A tryptophan, the only one in the protein, sat on a strand between a tyrosine and a glutamine, with helices close by. That was the site, and the protein was a Streptomyces PqqD family chaperone from lasso peptide biosynthesis.

Here was the target: MRFALPPHVTNTETEHGAVLLNEKTGRYWQANDAGARVLRCLLDGGTAETAAAALRPGDPKAYERALRDVRAMIDGLRDAGLVIS

And here was the starting binder, a nanobody: QVQLVETGGGLVQPGGSLRLSCTASGFTFSDYPMYWVRQAPGKGLEWLSGISSSGSMTSYARSVKGRFTISRDNAKNTLYLQMNSLQPDDTAVYFCVKSRRISSRLKALDYWGQGTQVTVSS

Modelled complex:
């Protein structure tokens, strides 16, 4: 599964994460530092698994939590219309 | 119905100070973190500062750290931005923003005030 931004959605990195703008509606979303890292990984062709690994979990339990968090973020991005997949 | 109303903008000389206020209604103000964002003429939105629901945690963009101070009065449902050492580059419309949590890593910036104009000019 590949992720992309719709043509009217921009992703701008900030000091503490990223801001996503829907240029047609004028609506904004903010991702924290970890969220920006996940988004970058997904847009570069990564999966939920590689994005969770990019958060550098220290053990298998931490990896499982990271993977759940990544999947929740992906669901949030899709529900907001911020990504195509 | 969420309403956010900014006041306190105006014309000020370089080096001057202004205090912005944002009066909130239509939600339990003390339960939510709040933010200030600005938009300079012809430019995109710039996140400036955030404050936790209790006021105990604050954060600032590098461009304003040390010059701007965010605060809140939960008894008055009011958010503040004290702006010191203002420069022409601070000229913008300033918005009070309430977010909605989507996940642990993503927030929607769903609710905006009408904005208040700050103009720094000699």
């Amino acid at each position: 599964m590949r992720f992309a931004l719709p043509p009217h959605v921009t992703n701008t990195e900030t000091e503490h994460g990223a801001v996503l703008l829907n240029e047609k509606t004028g609506r904004y979303w903010q991702a924290n530092d970890a969220g920006a890292r996940v988004l970058r990984c997904l847009l570069d062709g990564g999966t939920a698994e590689t994005a969770a690994a990019a958060l550098r979990p220290g053990d298998p339990k931490a990896y499982e939590r990271a993977l759940r968090d990544v999947r929740a973020m992906i669901d949030g991005l899709r529900d907001a219309g911020l990504v195509i997949s | 119905q969420v309403q956010l109303v900014e006041t306190g903008g105006g014309l000020v000389q370089p080096g001057g100070s202004l205090r912005l206020s944002c009066t909130a209604s239509g939600f339990t103000f003390s339960d939510y973190p709040m933010y200030w964002v600005r938009q300079a003429p012809g430019k995109g939105l710039e996140w400036l500062s955030g404050i936790s629901s209790s006021g105990s945690m604050t954060s600032y963009a590098r461009s304003v750290k040390g010059r701007f101070t965010i605060s809140r009065d939960n008894a008055k449902n009011t958010l503040y931005l004290q702006m010191n050492s203002l420069q022409p580059d601070d000229t913008a419309v300033y918005f009070c923003v309430k977010s909605r949590r989507i996940s642990s890593r993503l927030k929607a910036l769903d609710y905006w005030g009408q904005g208040t104009q700050v103009t720094v000019s000699s």

Every structure and every effect on binding that follows was computed by a predictive model, and none was measured. Residues were numbered sequentially along each chain, not by an antibody scheme.

In the starting model, the binder's CDR3 ran along that strand, with Arg105, Lys107 and Leu109 pairing backbone to backbone with the target's Asn32, Gln30 and Tyr28. Each mutant was made from the best design so far, the incumbent, and compared with it.

We begin with S103R, S104G and L106K together, and predicted engagement with the target faded sharply. Ser103 had rested on the target's Ala72, Ser104 had made a backbone hydrogen bond with its Asn32, and Leu106 had lain against its Ala31 and Leu77. The mutant could not be placed reliably. A lysine would plausibly sit badly among those nonpolar neighbours, but the mutations could not be judged separately.

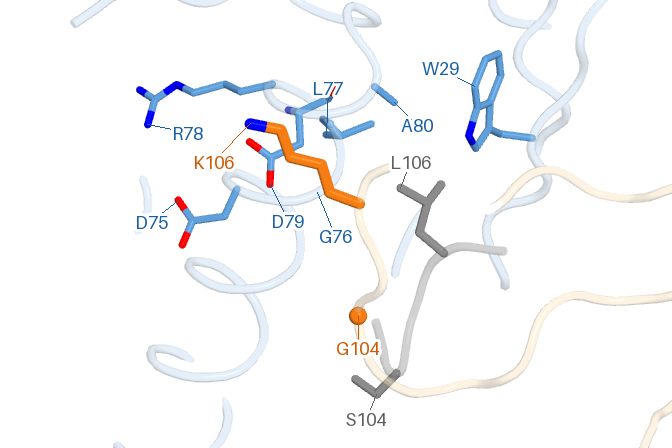
L106K and S104G laid onto the incumbent's pose, with old side chains gray, new ones orange and target residues, including Trp29, Gly76 and Leu77, blue. Dashes in these pictures mark polar contacts in a single prediction; the text counts only contacts that most of the models share.

What S104L, R105S and A108G did to predicted binding was reduce it greatly. Arg105 had touched the target's Ala34 and Gly35 and formed a salt bridge with its Asp69, while Ala108 had leaned on its Trp29. Shortening both may have removed that support, though no dependable pose emerged to show it.

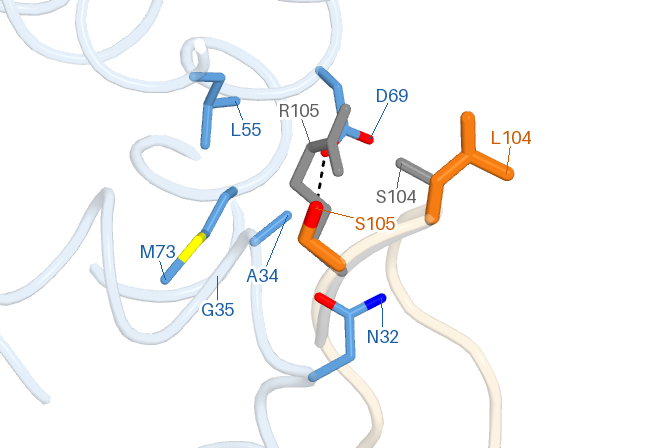
R105S and S104L near the target's Asn32, Ala34, Gly35 and Asp69.

The computed effect of S103R alone was strongly detrimental. A small serine against the target's helical Ala72 became a long, charged arginine, and the binder again had no settled position. Perhaps there was too little room. This mutation was enough to account for the earlier loss with S104G and L106K, leaving their own effects unknown.

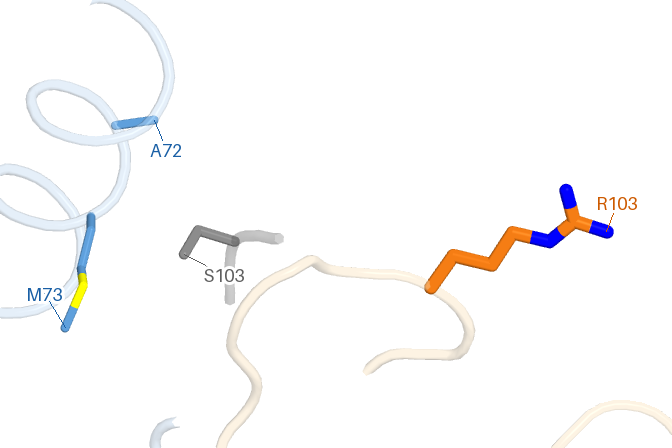
S103R laid onto the incumbent's pose, beside the target's Ala72 and Met73.

With R105Y, predicted engagement intensified, and this mutant became the incumbent. The tyrosine gave up the salt bridge to the target's Asp69 but kept the backbone bond to Asn32 and the contacts with Ala34 and Gly35. It also lay against the target's Val38, Leu55, Asp69, Val70 and Met73. That largely nonpolar pocket seemed to suit an aromatic ring better than a charged group.

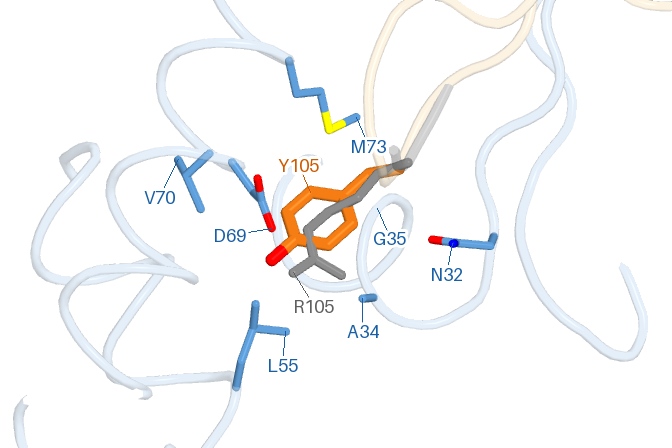
R105Y among the target's Ala34, Gly35, Leu55, Asp69, Val70 and Met73.

Together, R100K, I102L and Y105K greatly reduced modelled binding. Arg100 had been near the target's similarly charged Arg27, Ile102 had grazed its Trp29 and Gly76, and Tyr105 had occupied the pocket. Putting a charge back there was a plausible cause, but without a trustworthy pose the blame stayed shared.

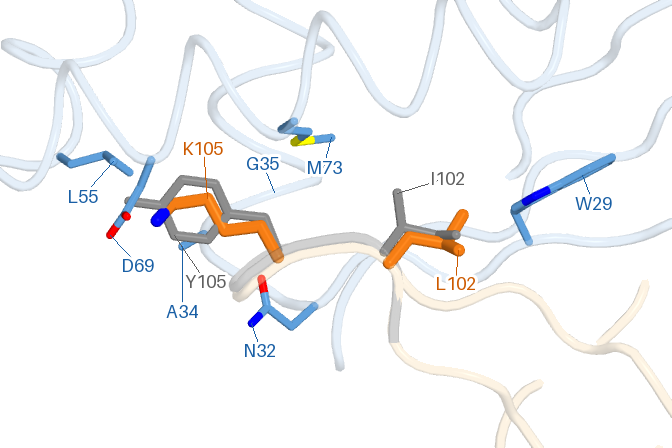
Y105K and I102L, with the target's Trp29, Asn32, Leu55, Asp69 and Met73.

The predicted effect of K107Y was strongly favorable, and it was carried forward. Lysine and tyrosine made the same backbone bond to the target's Gln30. Nearby, Tyr105 gained contact with the target's Asn32 and Leu106 with its Gly76, while the binder's framework residues Leu45 and Trp112 came away from target Tyr28. Tyrosine favors extended backbones and may have steadied the pairing, but the contacts did not explain so large a gain.

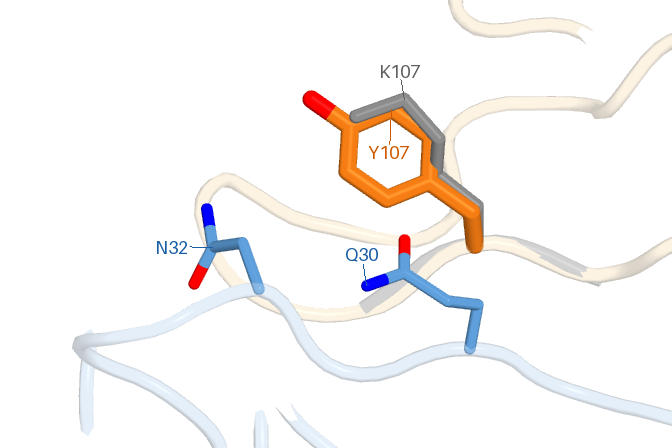
K107Y beside the target's Gln30 and Asn32.

With L109Y, modelled engagement fell steeply. Leucine had nestled against the target's Tyr28 and Trp29. Tyrosine kept the backbone bond and the Tyr28 contact but exchanged Trp29 for Gln30, and the binder's Tyr35 lost its own packing against that glutamine. The larger ring apparently intruded on a neighbour's place.

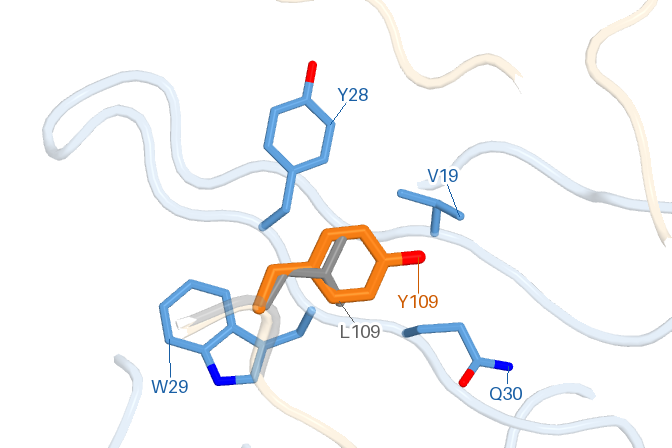
L109Y with the target's Val19, Tyr28, Trp29 and Gln30.

What Y105G, Y107S and L109F did to expected binding was cut it severely. The backbone pairing survived, but glycine emptied the pocket, serine removed the ring at 107, and phenylalanine shifted from the target's Trp29 to its Gln30. That shift echoed tyrosine at 109, although its share of the loss was not isolated.

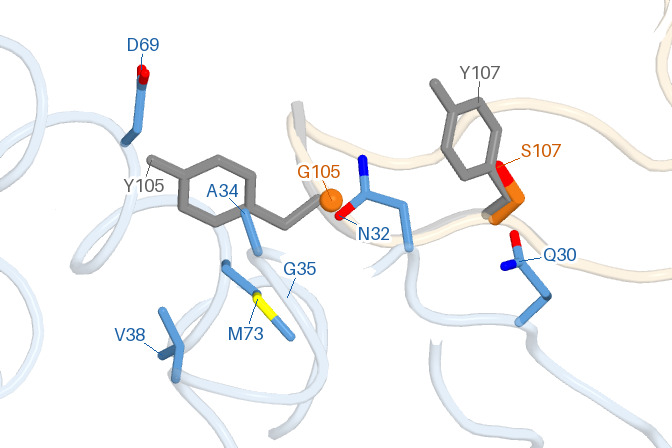
Y105G and Y107S, with the target's Gln30, Asn32, Val38 and Met73.

The computed effect of L106F was detrimental. Leucine had touched the target's Trp29, Gly76 and Leu77, and phenylalanine kept these while reaching Met73 and Leu82. Next door, however, Tyr105 lost its packing against target Asn32. The added bulk may have nudged the loop out of its preferred fit, despite the extra contacts.

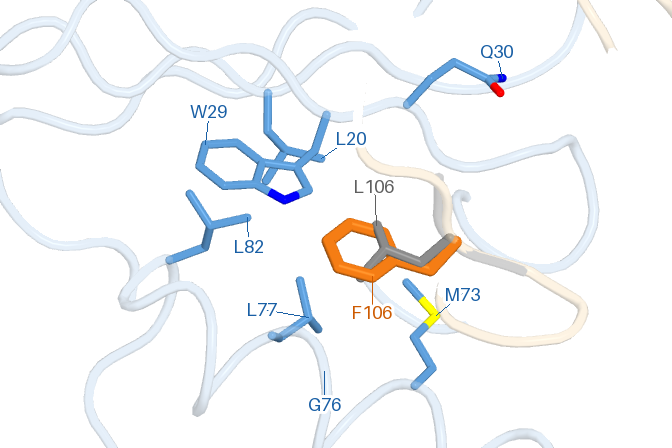
L106F among the target's Trp29, Met73, Gly76, Leu77 and Leu82.

The L109G mutant's predicted engagement faded sharply. Glycine still paired with the backbone of the target's Tyr28 and added a backbone hydrogen bond with Arg27, but it had no side chain to lay against Tyr28 and Trp29. The binder also lost the hydrogen bond from Tyr35 to target Gln30 and the salt bridge from Asp110 to target Arg27. Taken with L109Y, this suggested a space of about leucine's size.

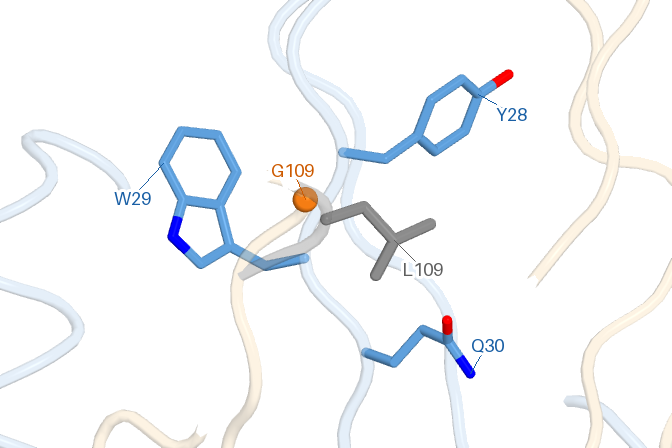
L109G beside the target's Tyr28, Trp29 and Gln30.

What D110S did to predicted binding was essentially nothing, so the incumbent stayed. The salt bridge to the target's Arg27 vanished and serine found no lasting partner, while the binder's Ser59 gained a hydrogen bond to target Thr14. Either the bridge was worth little, as is common on protein surfaces, or the new bond offset it.

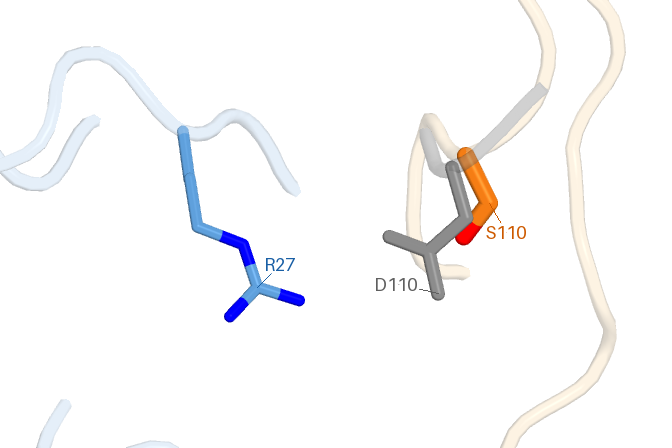
D110S next to the target's Arg27.

The modelled effect of Y105V was strongly detrimental. Valine still touched the target's Asn32, Gly35 and Met73, but no longer Ala34, Val38, Leu55, Asp69 or Val70. Its neighbours slipped too, Ser104 from target Asp69 and Leu106 from target Gly76. Beyond its shorter reach, valine branches close to the backbone and may have disturbed the loop.

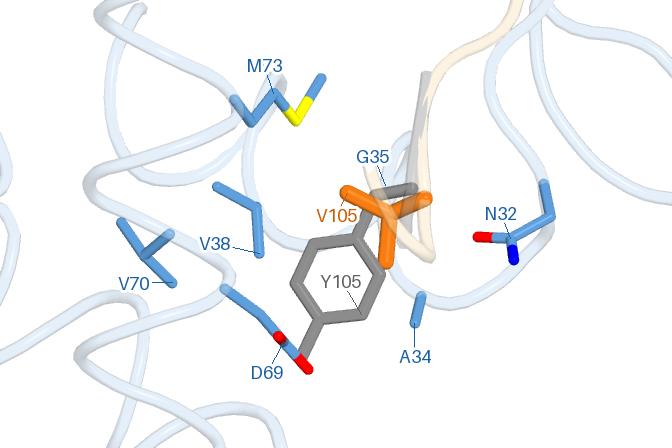
Y105V with the target's Asn32, Gly35, Val38, Val70 and Met73.

With P33S, Y105G and Y107D, expected engagement dropped a long way. Position 33, in CDR1, had no stable contact before or after. Glycine vacated the pocket, and aspartate kept the backbone bond at 107 while replacing a ring with a charge. Further off, Tyr35 lost its hydrogen bond to the target's Gln30 and the binder's Trp47 left target Tyr28, a broad disturbance that could not be assigned to any one mutation.

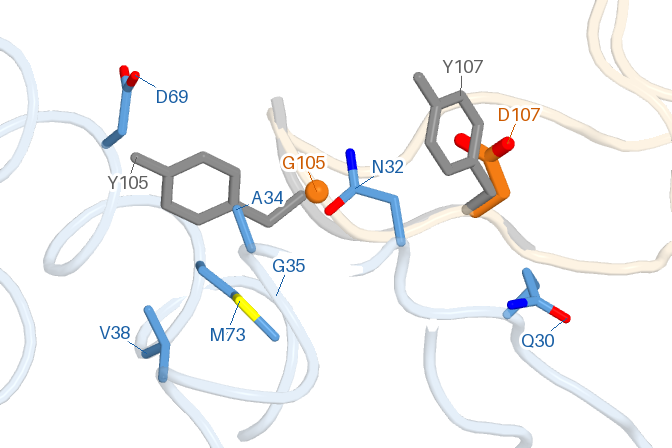
Y105G and Y107D near the target's Gln30, Asn32, Asp69 and Met73.

In CDR2, M57S, T58I and S59N together improved predicted binding, and all three entered the incumbent. Position 57 still lay against the target's His16, and 58 still only brushed it. Ser59 had skimmed the target's Thr14, Glu15 and His16, whereas Asn59 hydrogen-bonded to Thr14 and to the backbone of the other two. An amide can both donate and accept such bonds, which made asparagine the likeliest contributor, though it was never tried alone.

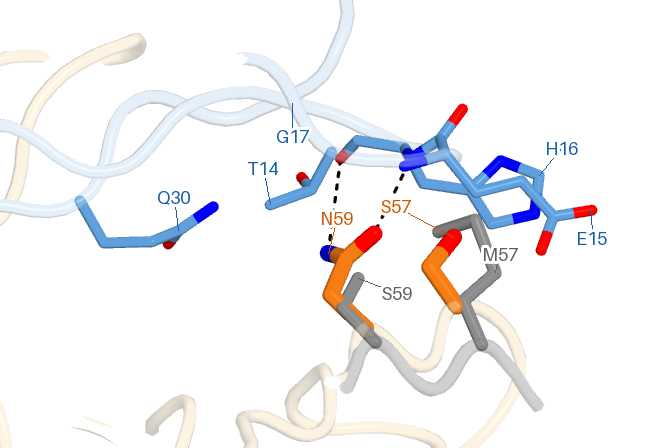
S59N and M57S beside the target's Thr14, Glu15 and His16.

The predicted effect of Y107S was unfavorable. Serine retained the backbone bond to the target's Gln30, and Leu106 even regained contact with target Gly76. Tyrosine had now outranked both lysine and serine here, for reasons the contacts did not reveal.

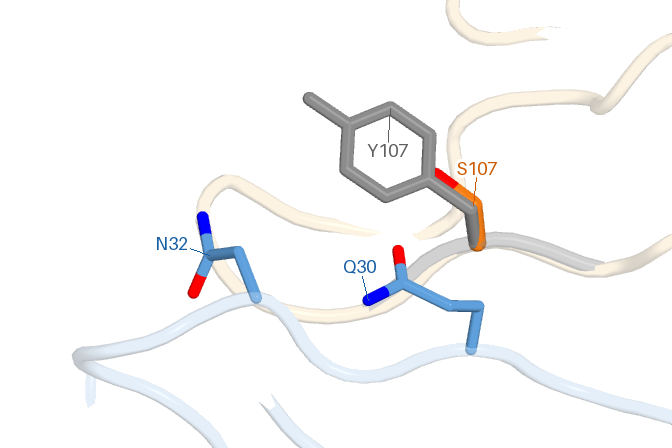
Y107S with the target's Gln30 and Asn32.

With Y35Q, N59G and S103D, computed engagement weakened greatly. Gln35 scarcely reached the target's Gln30, to which tyrosine had hydrogen-bonded, and Gly59 lost the whole network around target Thr14 and His16. Asp103 brought a charge against the target's nonpolar Ala72 and Met73. Any of these could have contributed.

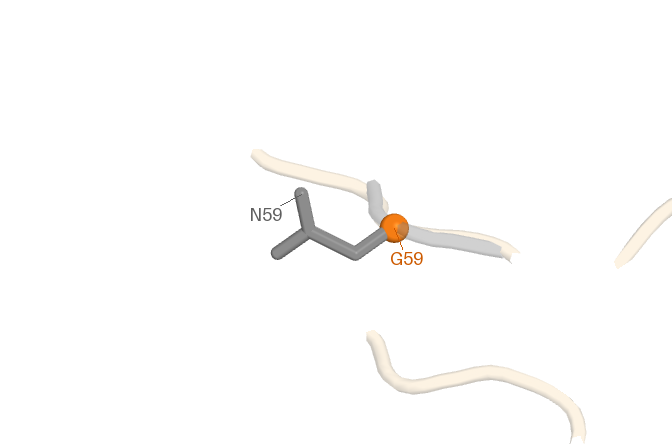
N59G, with the old binder laid onto the new pose and no target residue near enough to draw.

What Y105G alone did to modelled binding was essentially nothing, and the incumbent kept its tyrosine. Glycine preserved the backbone bond to the target's Asn32 but lost all the pocket contacts, while Ser103 picked up target Met73. The contacts did not explain why this cost so little when valine had cost so much. Perhaps the new CDR2 made the pocket dispensable, or glycine avoided a strain that valine imposed. It was also a reason not to blame Y105G alone for the earlier combinations containing it.

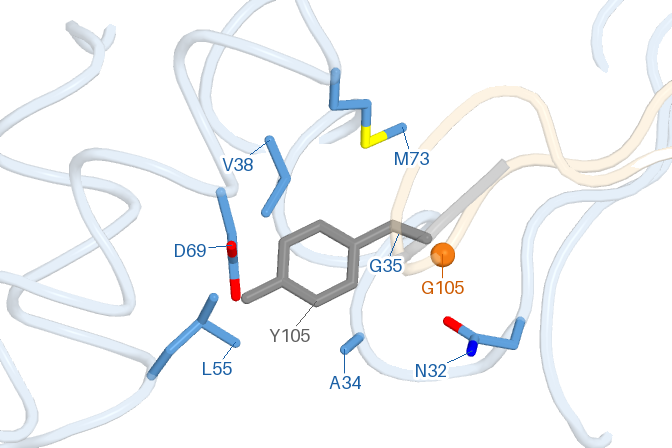
Y105G among the target's Asn32, Val38, Leu55, Asp69 and Met73.

The expected effect of D110W was detrimental. Tryptophan lay against the target's Arg27 in place of the salt bridge, and the binder's Arg100 was no longer near that arginine. Since serine had given up the same bridge without apparent cost, bulk seemed the likelier problem.

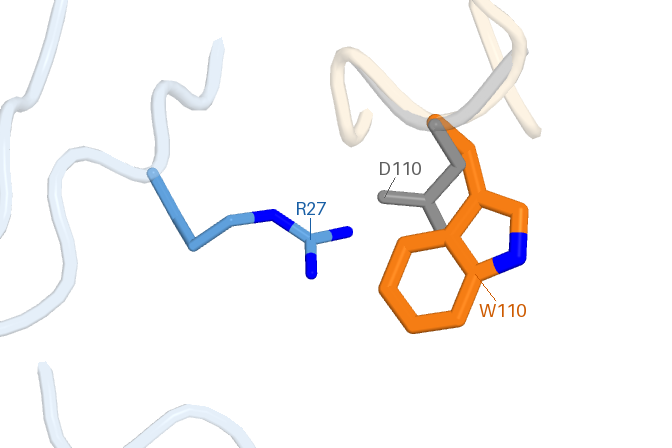
D110W beside the target's Arg27.

The best design overall therefore carried M57S, T58I, S59N, R105Y and K107Y. Its predicted binding ranked far above the start, and its interface was modelled with confidence.

Here was its sequence: QVQLVETGGGLVQPGGSLRLSCTASGFTFSDYPMYWVRQAPGKGLEWLSGISSSGSSINYARSVKGRFTISRDNAKNTLYLQMNSLQPDDTAVYFCVKSRRISSYLYALDYWGQGTQVTVSS

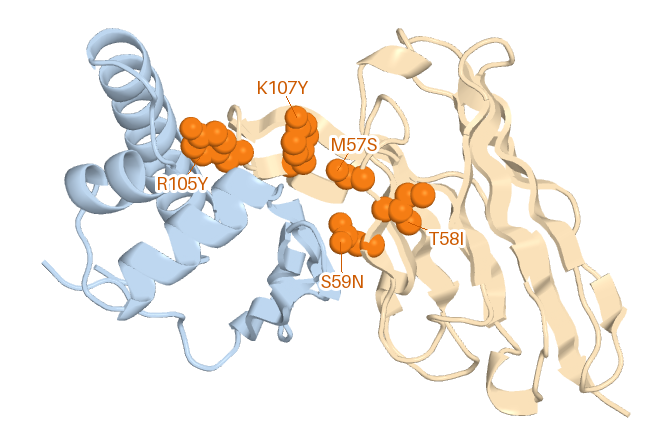
The whole final complex, with the target pale blue, the binder pale orange and the side chains that differ from the start as orange spheres.

So what did this target want? The predictions favored a CDR3 whose backbone at 105, 107 and 109 paired with the target's Asn32, Gln30 and Tyr28, though that pairing alone was not enough. They favored tyrosine at 107, leucine at 109 against the target's Tyr28 and Trp29, leucine over phenylalanine at 106, and a small serine at 103. At 105, tyrosine in the helical pocket beat arginine and valine, although glycine matched it alongside the final CDR2.

Beyond CDR3, the favored design had Tyr35 hydrogen-bonded to the target's Gln30, and Asn59, accompanied by Ser57 and Ile58, bonded to the target's stretch from Thr14 to His16. The salt bridge from binder position 110 appeared optional. What the predictions advised against was arginine at 103, valine at 105, serine or lysine at 107, tyrosine or glycine at 109, and added aromatic bulk at 106 or 110.